A nanobody against a HIRAN domain-containing protein

The starting design is a nanobody that meets its target, a HIRAN domain-containing protein from Alphaproteobacteria, with all three CDR loops and part of its framework. All structures and outcomes here are computed, not measured.

Target: MGLLGWLFGSKPQRVQYAIEGSGDYELDVVGESHYQAELNRICGGKTDDGHEMEVEALLVEEPTNPYDSNAVAVVIDGLVVAYLPRDDAAAYRQLLSRQKLSGEHLKVDALIVGGWNRGRRGQGHYGVKLDVDMPLTIREEPR

Starting binder: QVQLQESGGGLVQPGGSLRLSCAASGTIVSRFPMGWYRQAPGKERELVASIFSDGLTFYAESVEGRFTISRDNVKNTLYLQMNSLKPEDTAMYYCRDQFRGSWGQGTQVTVSS

The predicted pose of the binder on its target:
Amino acid sequence: MGLLGWLFGSKPQRVQYAIEGSGDYELDVVGESHYQAELNRICGGKTDDGHEMEVEALLVEEPTNPYDSNAVAVVIDGLVVAYLPRDDAAAYRQLLSRQKLSGEHLKVDALIVGGWNRGRRGQGHYGVKLDVDMPLTIREEPR
Amino acid sequence: QVQLQESGGGLVQPGGSLRLSCAASGTIVSRFPMGWYRQAPGKERELVASIFSDGLTFYAESVEGRFTISRDNVKNTLYLQMNSLKPEDTAMYYCRDQFRGSWGQGTQVTVSS
């Protein structure tokens, strides 16, 4: 599957790929501070005790990003909510290249944490963790 | 310095159409995730549609099939074609560069019979 297939309005891929994880949600992401409104919308607002919301994310490559050609966005419900850390993005991009999957949108399980508000006692920002084990493993998902 | 300027809003009857434009400078609309958002009075801003550098698009469920996000890379402009407009589409519409976090000033869309 090449980049041109996407530019001509390709339909959803016939095979969906995902990153395999063990359910531990150990990969921290970066940049969530810029996406707090998006995370708040996804979670439906802050609560006294915050959130532990399991959601599906997509990893979207940004090869034309002039600041980091390895940049990989973390996307939930069409919203960018974070980016992979630089070293993890590079490893992810290398994996996809070796597997001939560059440009594919891989699914990953995500956990949105935080987003608590206790009034005078303070409040916490949202964070995102990904269910990603190292070394990275790709699986095909059933439809 | 990212500058985003929306235009094309206005008053329209239900069932009508509008096309919003977002002229961009200081960013390249083909290289970053871009989006249209809207904010109705008393509500939080919400994503309407997004487009990624590789052409992947997402739509809010409430607008899917009626709205189309697109871009003109030569003019460095993001578009939102809005068809079959409903009163609940009434809102201020904003363009956003999701990587840089920049917002435009907004353009008002009012759908009223």

Numbering is sequential along each chain. CDR1 lies against target Pro66 and Tyr67, CDR2 covers a hydrophobic patch around target Val60, Val75 and Val80, and CDR3 reaches target Tyr35, Glu38, Tyr67 and Tyr83. Every replacement is made in the binder.

Problem: Arg31 grazes target Thr64 and Asn65, while Phe99 rests against target Asn65, Tyr67 and Tyr83. What follows from changing Arg31 to Tyr and Phe99 to Tyr?

Solution: The variant ranks higher, and both replacements are kept. Tyr31 lies against target Thr64 and Pro66, with a backbone hydrogen bond to Thr64, while Tyr99 retains the old contacts. The new CDR1 packing may help, though neither replacement is tested alone.

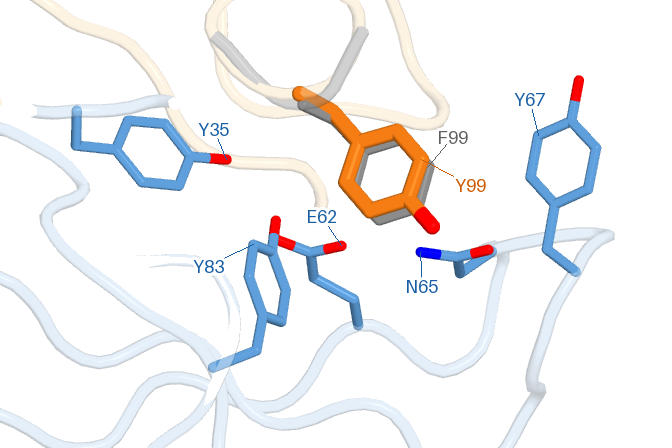
Phe99 to Tyr, with the old side chain gray, the new one orange, and target residues including Asn65, Tyr67 and Tyr83 blue. In every panel, a dashed line is a polar contact in that particular model; the discussion ignores those that don't recur across predictions.

Problem: Phe58 contacts target Leu58, Val75 and Gly78, and Tyr99 contacts target Asn65, Tyr67 and Tyr83. How do Phe58 to Trp and Tyr99 to Asn fare?

Solution: Computed binding drops sharply. Trp58 sits on target Asp77 and Gly78, and Asn99 only brushes target Tyr35 and Tyr83. Lost aromatic packing at 99 and extra bulk at 58 could both contribute.

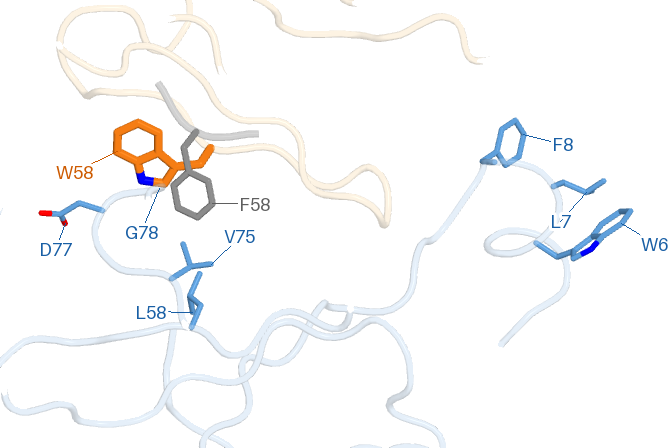
Phe58 to Trp, near target Leu58, Val75, Asp77 and Gly78.

Problem: Phe52 in CDR2 covers target Val60, Val75 and Val80. What does Phe52 to Leu do by itself?

Solution: It brings a large predicted loss. Leu52 reaches only target Val60, and binder Gln98 loses its hydrogen bond and packing with target Val80. The valine patch apparently needs the breadth of a ring as well as hydrophobicity.

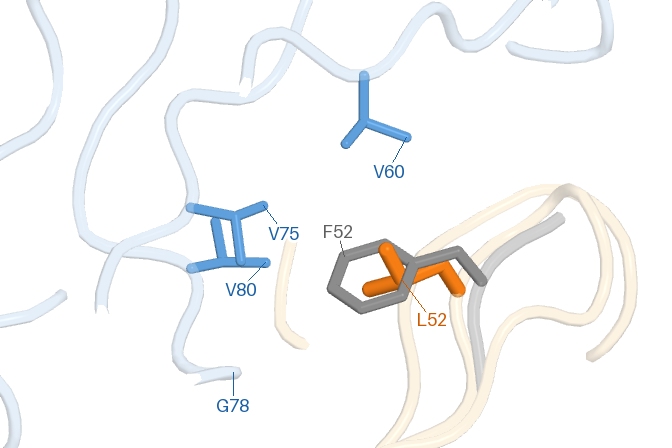
Phe52 to Leu, with target Val60, Val75 and Val80.

Problem: Gly101 in CDR3 has no steady contact with the target. What is the effect of Gly101 to His?

Solution: The modelled interaction gets stronger, and His101 joins the best design so far. Its ring settles against target His34 and Tyr35, probably using aromatic surface that glycine, with no side chain, cannot cover.

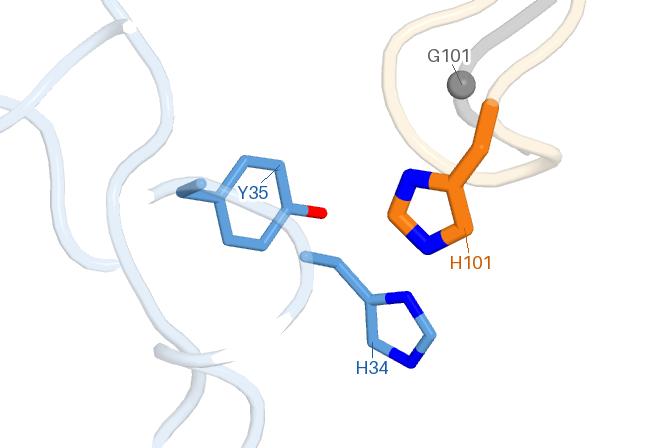
Gly101 to His, beside target His34 and Tyr35.

Problem: Tyr31 and Phe32 line the target loop from Thr64 to Tyr67, and Phe58 touches target Gly78. What happens with Tyr31 to His, Phe32 to Pro and Phe58 to Arg?

Solution: This variant ranks far lower and sits differently on the target. His31 and Pro32 make no lasting contact, while Arg58 meets target Pro142, near the like charge of target Arg139. Losing both large CDR1 rings plausibly removes an anchor.

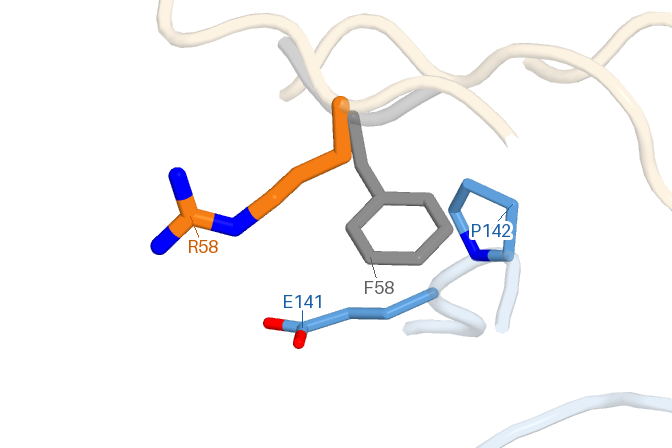
Phe58 to Arg near target Glu141 and Pro142, with the old binder laid onto the new pose.

Problem: Phe58 touches target Gly78, Tyr99 meets target Asn65, Tyr67 and Tyr83, and His101 meets target His34 and Tyr35. What comes of Phe58 to Arg, Tyr99 to Gln and His101 to Ser?

Solution: The calculation strongly disfavors the combination and cannot place the binder reliably. New contacts are therefore unknown, but trading three rings for polar side chains probably sacrifices too much packing.

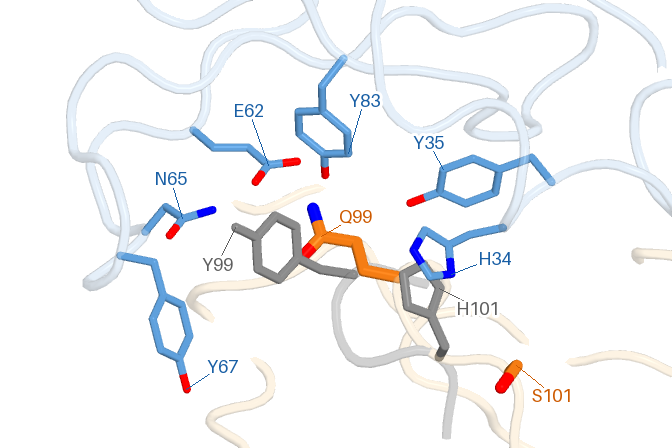
Tyr99 to Gln and His101 to Ser, laid onto the earlier pose near target His34, Tyr35, Tyr67 and Tyr83.

Problem: Arg100 lies against target Tyr67 and hydrogen bonds to it. How does Arg100 to Asn compare?

Solution: Computed binding is about level, and Arg100 stays. Asn100 only skims target Tyr67, suggesting that the arginine's contacts add little overall.

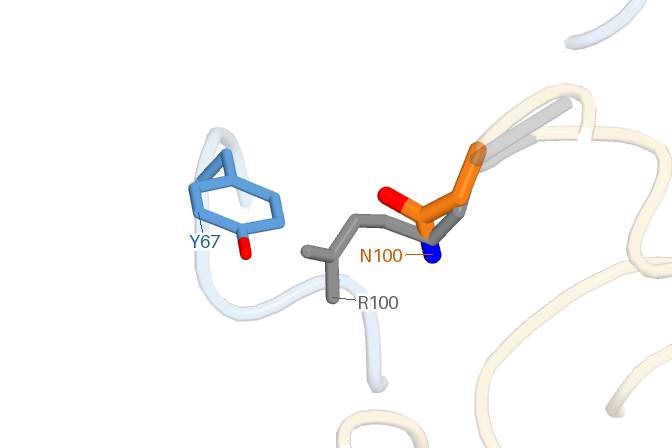
Arg100 to Asn, next to target Tyr67.

Problem: Pro33 rests on target Glu62 and Val80, and Leu56 on target His105. What do Pro33 to Ser and Leu56 to Phe bring?

Solution: The result is a predicted loss. Ser33 hardly reaches the proline's partners, Phe56 gains no new partner, and binder Phe52 leaves target Val80. Thinner packing there may matter, but the contacts do not establish which replacement is responsible.

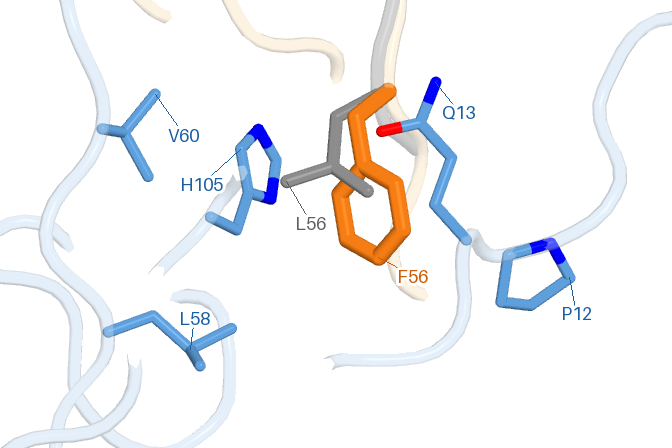
Leu56 to Phe, near target Leu58, Val60 and His105.

Problem: Ser50 hydrogen bonds to the backbone of target Gly78, and Asp54 to the target's His105. Where do Ser50 to Gly and Asp54 to Leu lead?

Solution: The ranking hardly moves, and neither is kept. Both bonds disappear, as do the contacts of binder Arg100 with target Tyr67, but Leu54 finds target Pro63 and Gly103. The new packing may offset those losses.

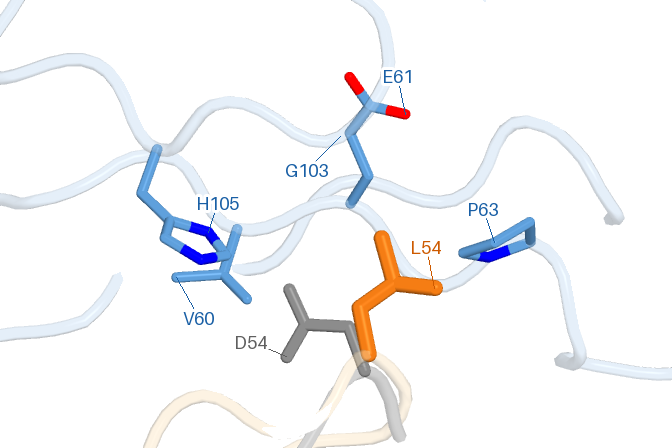
Asp54 to Leu, among target Pro63, Gly103 and His105.

Problem: Ser50 bonds to target Gly78, while Tyr99 and His101 together cover target His34, Tyr35, Asn65, Tyr67 and Tyr83. What about Ser50 to Trp, Tyr99 to Asp and His101 to Phe?

Solution: The predicted loss is large, and no dependable placement emerges. Tryptophan may crowd the space at 50, and aspartate may suit the target's tyrosines poorly, but there are no contacts to confirm either idea.

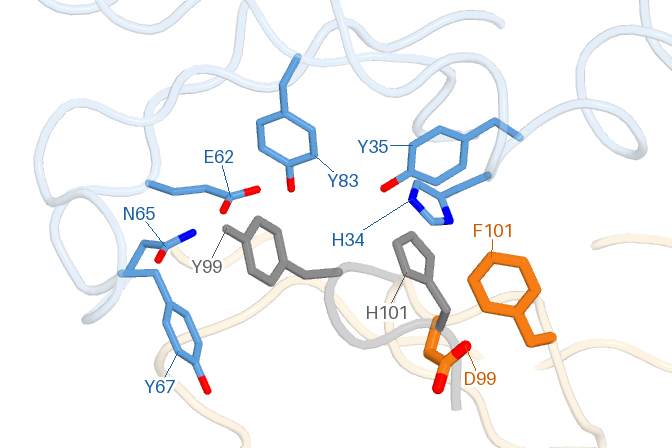
His101 to Phe and Tyr99 to Asp, laid onto the earlier pose near target His34, Tyr35, Tyr67 and Tyr83.

Problem: Phe58 touches target Gly78, Tyr99 sits among target Asn65, Tyr67 and Tyr83, and Arg100 bonds to that same Tyr67. How do Phe58 to Tyr, Tyr99 to Pro and Arg100 to His rank?

Solution: They rank lower. Tyr58 adds target Asp77, but Pro99 and His100 make only glancing contacts, and binder Gln98 loses its backbone bond to target Tyr35. Proline is a likely culprit, since it removes an aromatic ring and constrains the loop.

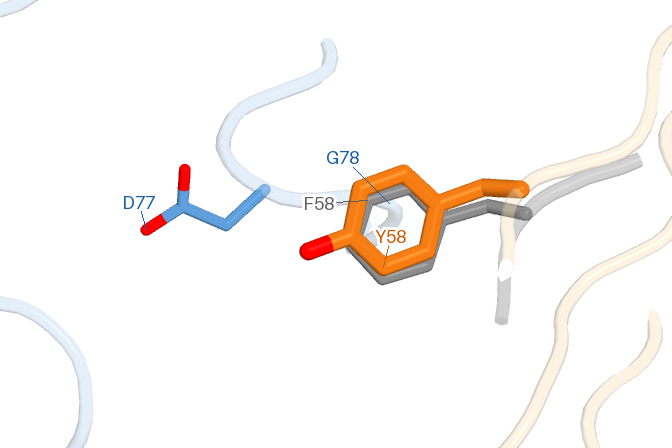
Phe58 to Tyr, beside target Asp77 and Gly78.

Problem: Asp54 hydrogen bonds to target His105, and Gln98 to target Tyr35 and Val80. What results from Asp54 to Thr and Gln98 to Arg?

Solution: Computed binding goes far down, and the binder's position becomes uncertain. The longer, charged arginine may not fit where glutamine meets the backbone of target Val80, although this pair does not isolate it.

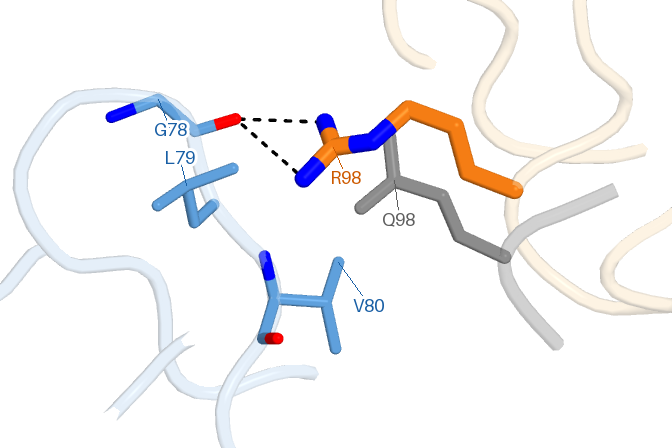
Gln98 to Arg, with target Gly78, Leu79 and Val80.

Problem: Pro33 contacts target Glu62 and Val80, Asp54 bonds to target His105, and Phe58 touches target Gly78. What happens with Pro33 to Ala, Asp54 to Thr and Phe58 to Tyr?

Solution: The calculation favors this variant, and all three are carried forward. Ala33 makes little contact, but Thr54 keeps the bond and adds target Glu61, while Tyr58 spreads across target Gly5, Trp6, Asp77 and Gly78. Binder Glu44 also gains a salt bridge to target Arg41. The wider footprint probably explains the gain. Thr54 and Tyr58 each appear in an earlier losing variant, which points to their companions as the trouble there.

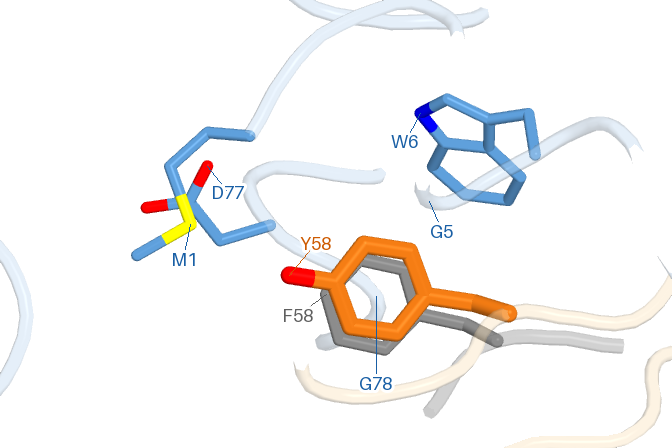
Phe58 to Tyr, among target Gly5, Trp6, Asp77 and Gly78.

Problem: Ser30 bonds to target Thr64, Ser50 bonds to target Gly78, and Tyr58 spans target Gly5, Trp6, Asp77 and Gly78. What do Ser30 to Asn, Ser50 to Asn and Tyr58 to Lys do?

Solution: The modelled interaction gets much weaker. Both asparagines preserve the bonds, but Lys58 retains only target Gly78, and the binder shifts, losing framework contacts at Tyr37, Glu44 and Leu47. A flexible lysine seems a poor substitute for the flat ring.

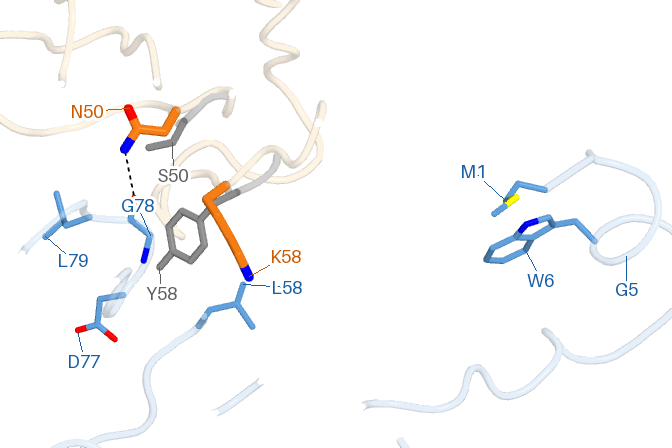
Tyr58 to Lys and Ser50 to Asn, near target Trp6, Asp77, Gly78 and Leu79.

Problem: Phe52 now covers target Trp6, Val60, Val75 and Gly78, and Gln98 bonds to target Tyr35 and Val80. How do Phe52 to Val and Gln98 to Val fare?

Solution: The pair ranks far lower. Val52 reaches only target Val60, and Val98 touches target Val80 with neither hydrogen bond. Shrinking position 52 probably hurts as it does with leucine, and the missing bonds may add to the cost.

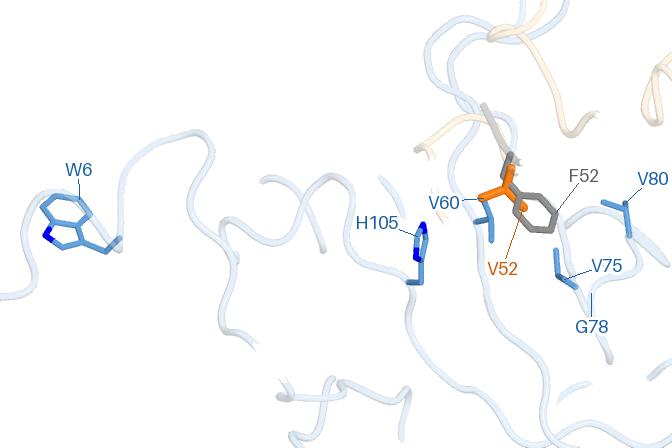
Phe52 to Val, with target Trp6, Val60, Val75 and Val80.

Problem: Ser50 bonds to the backbone of target Gly78, and Leu56 leans on target Trp6 and His105. What follows from Ser50 to Asn and Leu56 to Val?

Solution: Predicted binding is essentially unchanged, so the best design so far stands. Asn50 keeps the bond, and Val56 holds target His105 while giving up Trp6. Both positions seem to tolerate modest changes.

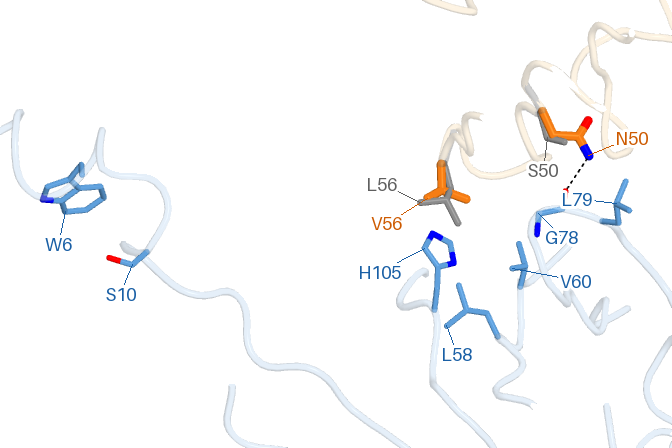
Leu56 to Val and Ser50 to Asn, near target Trp6, Gly78 and His105.

Problem: Tyr31 meets target Thr64 and Pro66, Thr54 meets target Glu61 and His105, and Tyr58 spans target Gly5, Trp6, Asp77 and Gly78. What comes of Tyr31 to Arg, Thr54 to Asp and Tyr58 to Phe, which restore starting residues?

Solution: Computed binding falls steeply. Arg31 bonds to target Thr64 and Asp54 to target His105, but the three positions lose their packing with target Pro66, Glu61, Gly5 and Trp6. Those contacts appear to matter collectively.

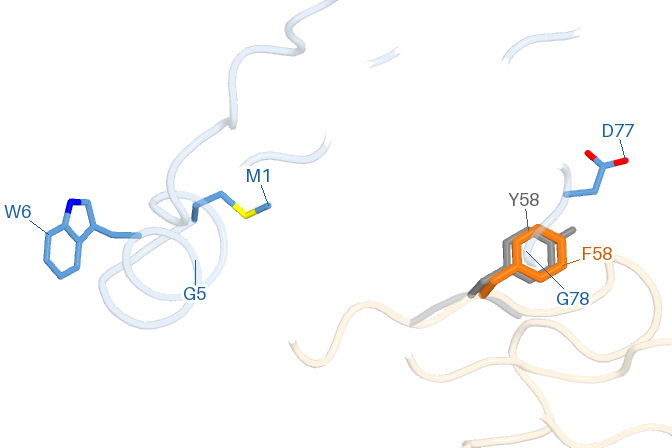
Tyr58 to Phe, beside target Gly5, Trp6, Asp77 and Gly78.

The best design overall carries Arg31 to Tyr, Pro33 to Ala, Asp54 to Thr, Phe58 to Tyr, Phe99 to Tyr and Gly101 to His. It ranks far above the start, with a confidently predicted interface.

Final binder: QVQLQESGGGLVQPGGSLRLSCAASGTIVSYFAMGWYRQAPGKERELVASIFSTGLTYYAESVEGRFTISRDNVKNTLYLQMNSLKPEDTAMYYCRDQYRHSWGQGTQVTVSS

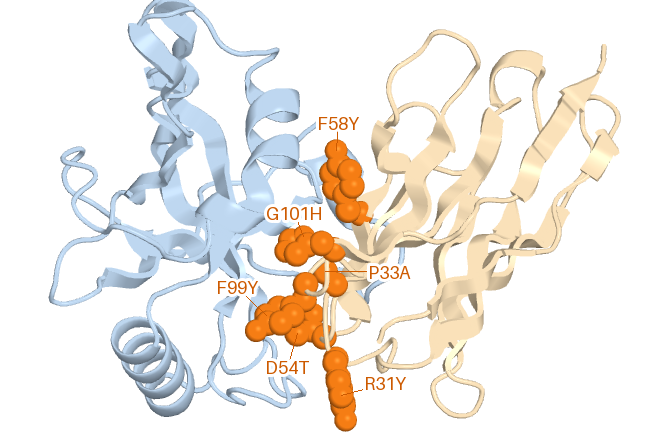
The final complex, with the target pale blue, the binder pale orange and side chains that differ from the start as orange spheres.

Against this target, the predictions favor rings across all three binder loops. The clearest cases, each tested alone, are Phe52 on the target's valine patch and His101 against target His34 and Tyr35. Combined replacements support Tyr31 and Phe32 along the target's Pro66 loop, Tyr58 by target Trp6 and Gly78, and an aromatic residue at 99 against target Tyr67 and Tyr83.

Among polar binder residues, the predictions favor keeping Gln98 for its hydrogen bonds and accommodate a compact Thr54 beside target His105. Positions 50, 56 and 100 allow some variation. They disfavor smaller aliphatic side chains at 52, and combinations that put a positive charge at 58, replace Gln98, or strip the large rings from 31, 32 or 99.